# Editing a minibinder against a DUF1269 protein

The target is a DUF1269 domain-containing family protein from Chloroflexota.

Target sequence: MTYGPIDMVVLEFENIKLTGEILPALLDLAEKKIVKVMDLVVIQKYEDGEHEALEMEQLDEDLIAVFDPLDIEISGIVQVEDIEHIAEAMEDNTTVAVLLFENLWAVQFKEAVLKADGRLLHQERIPHEVIEETLEIFAREEGA

Starting binder sequence: QKYFKAEDILTMHPMIFEFKDGNALAIGMAINKKGEAVAVIEPYKSKEVSSPEDIRRVTNRLILKIQ

Here is the predicted structure of the unmutated complex.
Amino acid sequence: MTYGPIDMVVLEFENIKLTGEILPALLDLAEKKIVKVMDLVVIQKYEDGEHEALEMEQLDEDLIAVFDPLDIEISGIVQVEDIEHIAEAMEDNTTVAVLLFENLWAVQFKEAVLKADGRLLHQERIPHEVIEETLEIFAREEGA
Amino acid sequence: QKYFKAEDILTMHPMIFEFKDGNALAIGMAINKKGEAVAVIEPYKSKEVSSPEDIRRVTNRLILKIQ
Repeated sequence: MTYGPIDMVVLEFENIKLTGEILPALLDLAEKKIVKVMDLVVIQKYEDGEHEALEMEQLDEDLIAVFDPLDIEISGIVQVEDIEHIAEAMEDNTTVAVLLFENLWAVQFKEAVLKADGRLLHQERIPHEVIEETLEIFAREEGA
Repeated sequence: QKYFKAEDILTMHPMIFEFKDGNALAIGMAINKKGEAVAVIEPYKSKEVSSPEDIRRVTNRLILKIQ
């Protein structure tokens, strides 16, 4: 059994409502089988700093309508420790959606490479901080 | 353990493959904070991806192309 790389994306509700673009784009990727949504957890952080992972029944209709087309099976891959770490970084009185998705394009591409007698040399996940640092370094070198 | 706020959703997943004919292929896909998927593919020779330093150089090139 082969899995693609797993991503965790944390979406604040203001971003979801403001753009309306992120989740339709993810749905399009899922319909094209580029990604597969594997888990969804909604975290509410209250004014007193307490947090709660919400069940689907606790979400309002607007949120359910956003996530329902993704056809997510709630699998519990996001652990309590992950929820606690995310909640520590959240501002009070906010709500976030935590989405896990598998990069299926990587599975299909790996299979095509193996059919061509290729082999995987290297695979990694590069977080945004490293991407930003790399871009800054290269911008300085290009400008010099 | 990478936990993102919405502004931090840009990541990239590089993969490098080698073929018996001495060619290699680097591919990366990212999903940015706007929810857009971007993919880049770059051909190389096996000798250009043979060391950890070569792999870092190739990975950096993928980062430059993904934006």

Every structure and binding outcome here comes from computation rather than experiment.

1. Does predicted binding rise after p.Phe4Leu + p.Lys34Trp? Both binder residues sit in loops, Phe4 grazing target Val10 and Lys34 grazing target Glu21. No, it stays about flat in the model. Leu4 only brushes target Glu12 and Trp34 finds no lasting partner, so these positions probably contribute little. The starting design remains the running best.

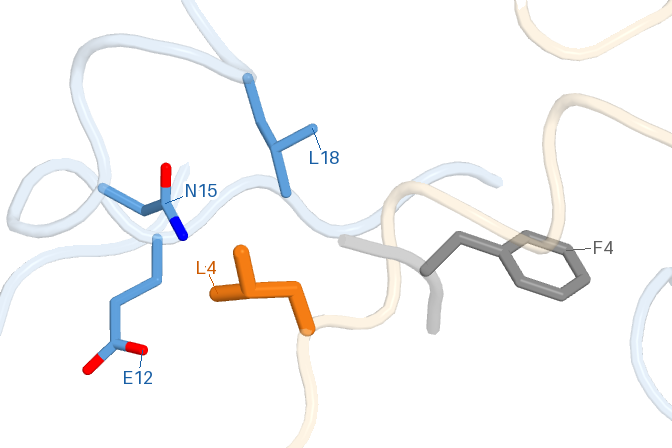
The p.Phe4Leu edit, with the old binder overlaid on the new pose: old side chain gray, new one orange, and target Glu12, Asn15 and Leu18 blue. Throughout, dashed lines are the polar contacts of just the one model drawn; the text follows the consensus of the predictions, so the two can differ.

2. Imagine the running best with p.His13Tyr + p.Met15Leu + p.Gly35Leu: how would its computed affinity compare? On the binder's first strand, His13 touches target Pro5 and Arg125 and hydrogen-bonds to Asp7, while Met15 meets target Trp105, Ala106, Lys110 and Gln123. Third-strand Gly35 skims target Ala25 and Leu29. Predicted affinity is far higher, and all three edits are kept. Tyr13 spreads onto target Asn103, Trp105 and Glu124 and hydrogen-bonds to Gln123, while Leu15 trades target Lys110 for Leu120. Leu35 nestles among target Leu11, Ile22, Ala25, Leu26 and Leu99. Together they probably bury more nonpolar surface.

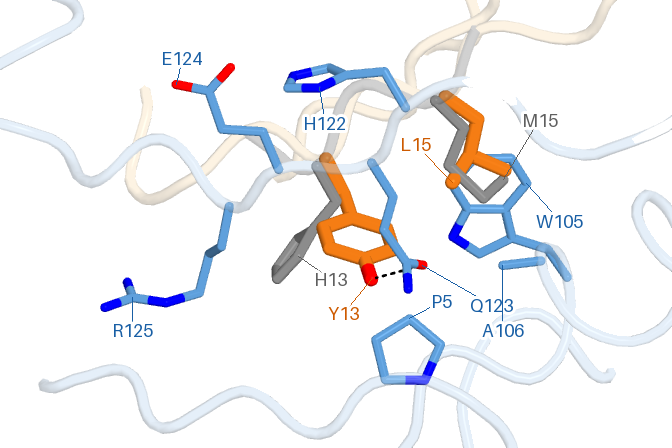
The p.His13Tyr + p.Met15Leu edits beside target Pro5, Trp105, Ala106, Gln123 and Arg125.

3. Would the binder be predicted to bind better or worse after p.Tyr13His + p.Leu35Gly? Tyr13 lies against target Trp105 and Gln123, among others, and Leu35 fills the hydrophobic patch around target Leu26. Far worse, as computed, so both edits are dropped. His13 holds only target Asp7 and Arg125, and Gly35 has no side chain to fill the patch. Binder Leu15 alone apparently cannot sustain the earlier gain.

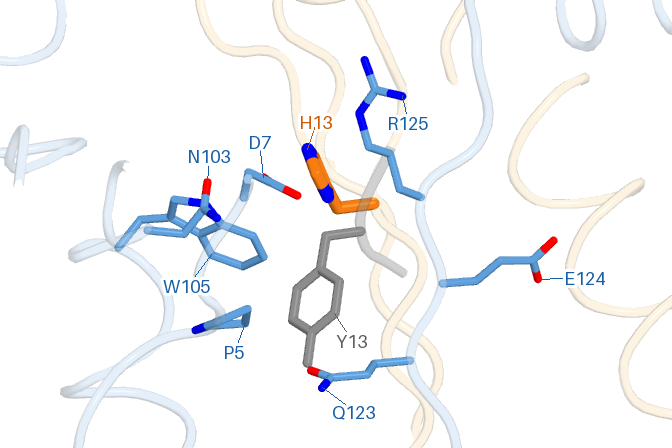
The p.Tyr13His edit among target Pro5, Asp7, Trp105, Gln123 and Arg125.

4. How is predicted binding affected by p.Leu15Phe + p.Phe19Tyr? Leu15 touches target Trp105, Ala106, Leu120 and Gln123, and Phe19, farther along the strand, rests on target Val113 and Gly118. Negatively, in the model, and the running best stands. Phe15 adds target Phe109, but Tyr19 loses target Val113, and binder Lys20 loses its salt bridge to target Asp117. The hydroxyl may suit this nonpolar spot poorly, or the bulkier Phe15 may shift the strand.

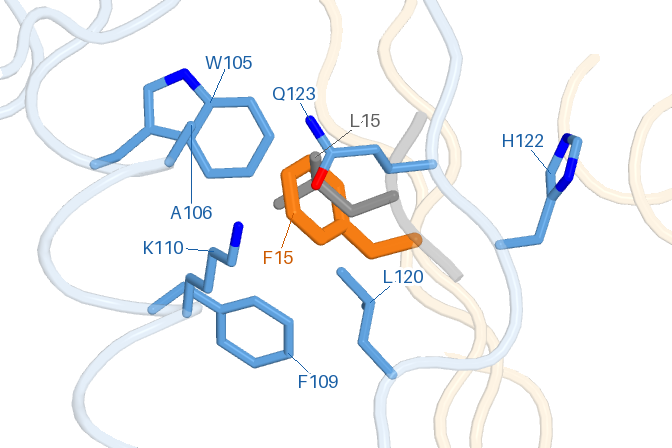
The p.Leu15Phe edit beside target Trp105, Ala106, Phe109 and Leu120.

5. Does p.Leu15Met + p.Lys33Ser + p.Gln67Leu sacrifice modelled binding strength? Leu15 reaches target Leu120, while in the binder's loops Lys33 skims target Leu11 and Ile22, and Gln67 touches target Leu135. Yes, predicted strength is sacrificed, so nothing is kept. Ser33 and Leu67 change little in their contacts, but Met15 loses target Leu120 and binder Tyr13 loses its hydrogen bond to target Gln123. Branched leucine may fit here better than flexible methionine.

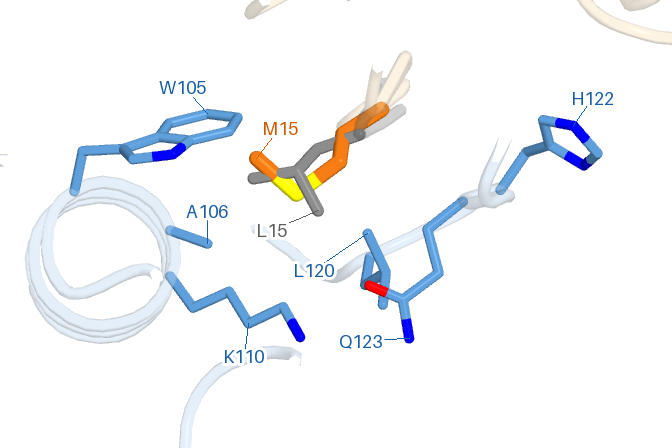
The p.Leu15Met edit beside target Trp105, Ala106, Leu120 and Gln123.

6. Could you check whether p.Tyr13Asp + p.Leu15Met + p.Leu35Gly is expected to give the target a stronger partner? Tyr13 and Leu15 both touch target Trp105, and Leu35 covers the patch around target Leu26. No, a far weaker one is predicted, and it is discarded. The mutant has no reliable placement from which to read contacts. Lost hydrophobic packing is a plausible cause, perhaps compounded by repulsion between Asp13 and target Asp7.

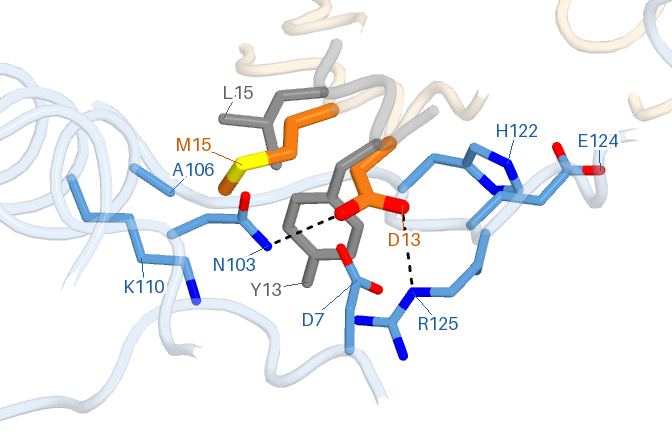
The p.Tyr13Asp + p.Leu15Met edits with target Asp7, Asn103, Ala106, Glu124 and Arg125.

7. Does computed binding rise after p.Pro14Glu + p.Ile55Tyr? Pro14 makes a backbone hydrogen bond with target Glu124 and touches Ile126, while Ile55, on the binder's helix, meets target His122. Yes, it is predicted to rise, and both edits join the running best. Glu14 keeps that bond and target Ile126 but brings its negative charge near target Glu124, and Tyr55 only grazes target Leu121. These contacts do not explain the gain, though removing proline, a poor strand former, may help.

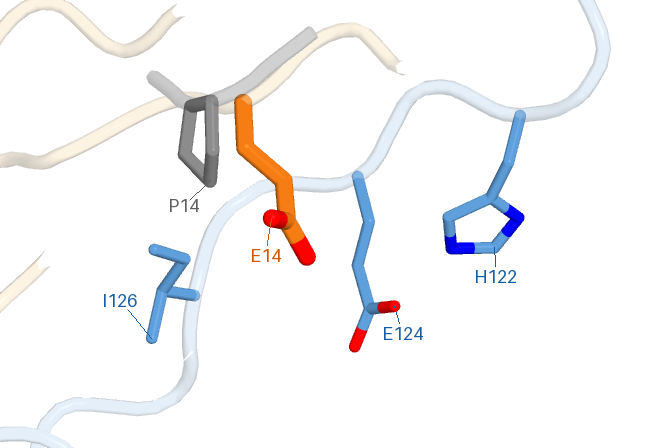
The p.Pro14Glu edit opposite target His122, Glu124 and Ile126.

8. Picture a mutant differing only by p.Lys5Asp + p.Met29Phe: how would its predicted affinity compare? Loop residue Lys5 has no lasting target contact, and second-strand Met29 touches target Ile34 and Trp105. Computed affinity is far lower, so the mutant is set aside. Phe29 keeps the same partners and Asp5 gains none, but binder Ala6 loses target Glu132 and binder Ile63 loses target Ile126. The charge reversal may be unwelcome near the target's acidic final helix.

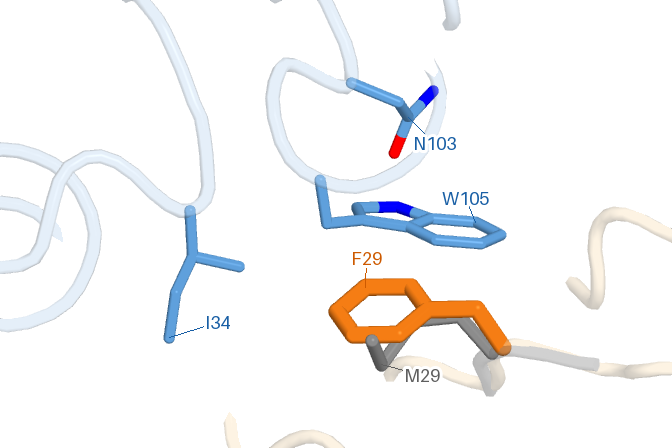
The p.Met29Phe edit beside target Ile34, Asn103 and Trp105.

9. Would modelled binding be better or worse after p.Ile16Leu + p.Lys20Ala + p.Lys33Val? First-strand Ile16 lies against target Leu121 and His122 and hydrogen-bonds to their backbone. In the loops, Lys20 brushes target Asp117 and Lys33 touches target Leu11. Far worse is the prediction, and none of the edits survives. No dependable bound arrangement emerges, so the cause is uncertain. Losing a beta-branched side chain at 16 may loosen the strand pairing.

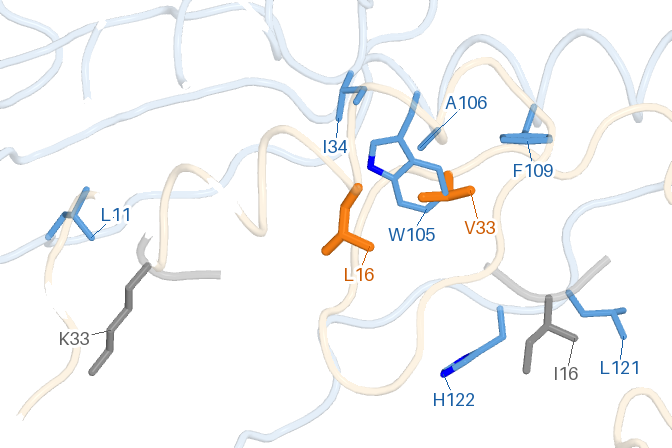
The p.Ile16Leu + p.Lys33Val edits, overlaid on the earlier design's pose, with target Leu11, Leu121 and His122.

10. How is predicted binding affected by p.Thr11Ile + p.Phe19His + p.Leu35Lys? First-strand Thr11 skims target Asp7, Phe101 and Arg125, Phe19 rests on target Val113 and Gly118, and Leu35 meets target Leu11, Ala25 and Leu26. Very negatively, as computed, so the running best is unchanged. The mutant cannot be placed with confidence. Burying a charged lysine and a polar histidine against nonpolar surfaces is probably costly, though no single edit can be blamed.

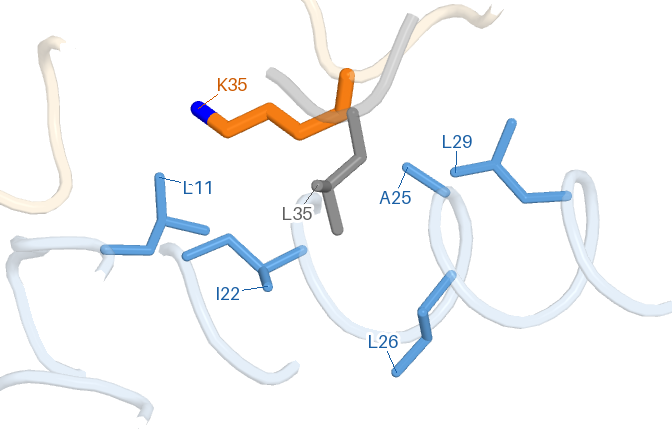
The p.Leu35Lys edit, overlaid on the earlier design's pose, among target Leu11, Ile22, Ala25, Leu26 and Leu29.

11. Does p.Tyr3Phe + p.Met29Phe sacrifice computed binding strength? Loop residue Tyr3 has no regular target partner, and Met29 touches target Ile34 and Trp105. No, predicted strength is roughly preserved, though the edits are not adopted. Phe3 stays unengaged and Phe29 covers the same nonpolar pair. Phenylalanine thus seems tolerated at 29, which points toward p.Lys5Asp as the trouble in mutant 8.

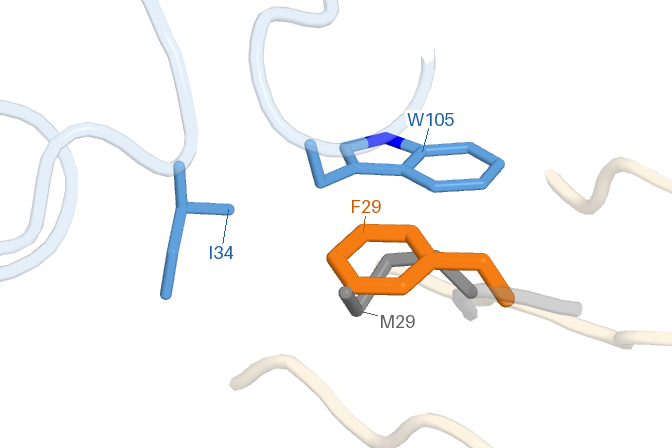
The p.Met29Phe edit with target Ile34 and Trp105.

12. Can you tell whether p.Ile27Leu + p.Met29Phe is predicted to give the target a stronger partner? On the second strand, Ile27 touches target Phe109, and Met29 touches target Ile34 and Trp105. No, a roughly equivalent one is expected, and the running best stays. Leu27 adds target Trp105 and Phe29 retains both partners, while binder Leu15 loses target Ala106. These hydrophobic swaps seem to redistribute packing without improving it.

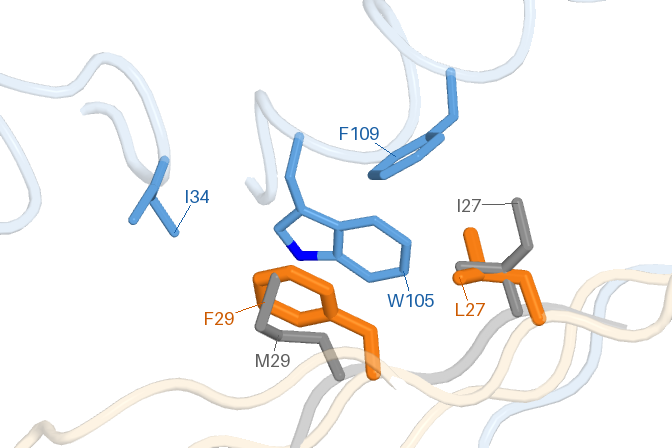
The p.Ile27Leu + p.Met29Phe edits beside target Ile34, Trp105 and Phe109.

13. Does modelled binding rise after p.Ala6Ile + p.Phe19Leu? Loop residue Ala6 hydrogen-bonds through its backbone to target His128 and touches Glu132 and Leu135, while Phe19 rests on target Val113 and Gly118. No, it is predicted to fall steeply, and both edits are dropped. Ile6 retains only target Leu135, and Leu19 merely grazes target Gly118. Isoleucine may be too bulky for the first site, and leucine too short for the second.

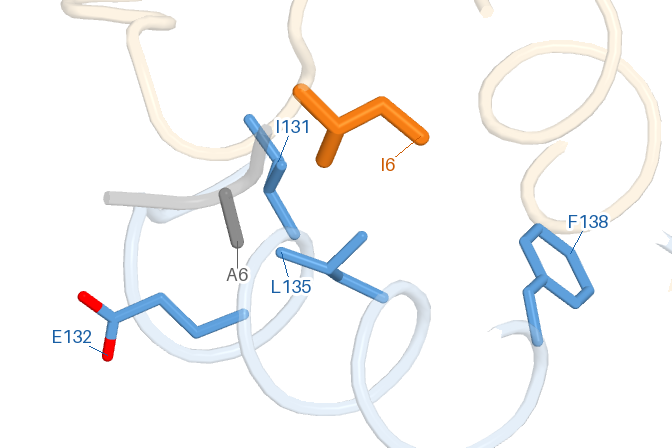
The p.Ala6Ile edit near target Ile131, Glu132, Leu135 and Phe138.

14. Suppose the running best takes on p.Tyr13Phe + p.Ile16Val: how would its expected affinity compare? Tyr13 currently touches target Pro5, Gln123, Glu124 and Arg125, and Ile16 pairs with target Leu121 and His122. Modelled affinity is comparable, and neither edit is carried forward. Both new residues keep those contacts. This suggests that the ring matters more than the hydroxyl at 13, and that a smaller beta-branched residue suffices at 16.

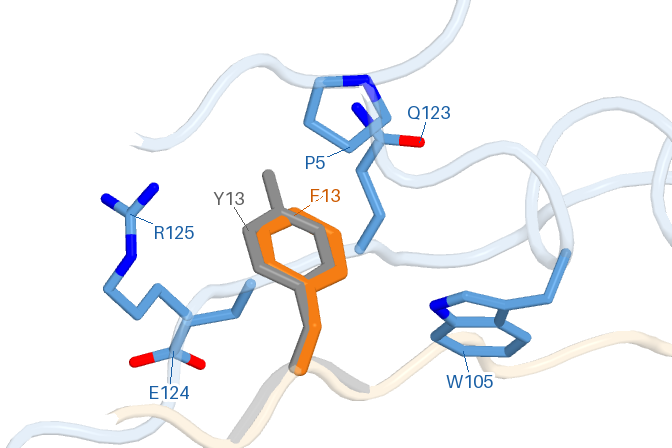
The p.Tyr13Phe edit among target Pro5, Trp105, Gln123, Glu124 and Arg125.

15. Would the binder be expected to bind better or worse after p.Leu35Ala + p.Asn60Glu? Leu35 covers target Leu11, Ala25 and Leu26, and Asn60, on the helix, hydrogen-bonds to target Thr134. Worse, by prediction, so the running best holds. Ala35 reaches only target Ala25, and Glu60 touches target Thr134 without the hydrogen bond. Either the underfilled patch or the missing bond could account for the decline.

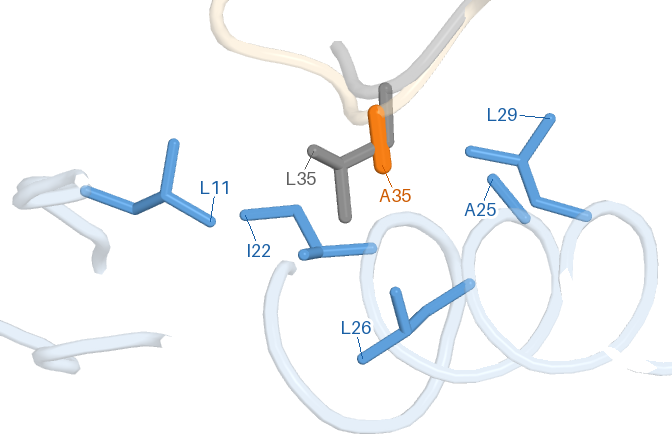
The p.Leu35Ala edit facing target Leu11, Ile22, Ala25, Leu26 and Leu29.

16. How is predicted binding affected by p.Glu14Ala + p.Met29Phe? Glu14 touches target Ile126 and pairs with the backbone of target Glu124, their side chains close together. Met29 meets target Ile34 and Trp105. Positively, in the model, and both edits are kept. Ala14 preserves the backbone bond and the packing without the like-charge pairing, and Phe29 keeps the same partners. Since p.Met29Phe brings no gain in earlier mutants, relief of repulsion is the likelier cause.

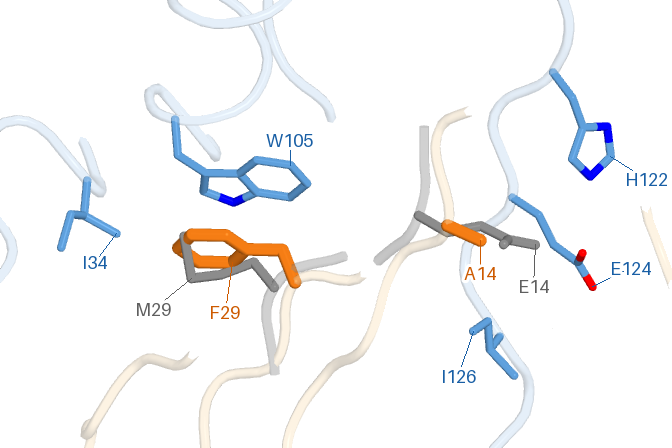
The p.Glu14Ala + p.Met29Phe edits with target Ile34, Trp105, His122, Glu124 and Ile126.

The best design overall is mutant 16, predicted to bind far better than the start, with a confidently modelled interface. It carries p.His13Tyr + p.Pro14Ala + p.Met15Leu + p.Met29Phe + p.Gly35Leu + p.Ile55Tyr.

Final binder sequence: QKYFKAEDILTMYALIFEFKDGNALAIGFAINKKLEAVAVIEPYKSKEVSSPEDYRRVTNRLILKIQ

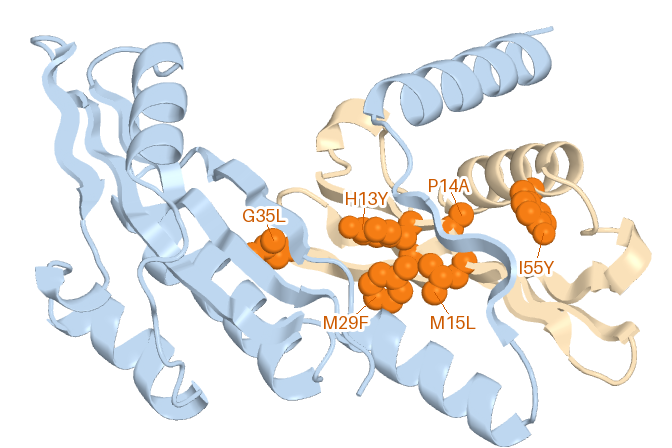
The whole final complex, with the target pale blue, the binder pale orange and side chains that differ from the start as orange spheres.

So what does this target want from a binder? The predictions favor a strand whose backbone, at binder positions 12, 14, 16 and 18, pairs with the target strand from Arg119 toward Ile126. Along it they favor tyrosine or phenylalanine at 13, small neutral alanine at 14, leucine at 15, a beta-branched residue at 16 and phenylalanine at 19. Binder Phe17 adds nonpolar packing and Glu18 forms a salt bridge to target Arg119, though neither is varied here.

Beyond that strand, they favor leucine at binder position 35 to fill the patch around target Leu26, and hydrophobic residues at 27 and 29, where there is some latitude. The binder's helix lies against the target's final helix through Asn60, Ile63 and Leu64.

Because the edits come in groups, each preference is an inference. With that caution, the predictions argue against proline or an acid at binder position 14, aspartate at 5 or 13, bulk at 6, replacing Phe19, and a tiny or charged residue at 35.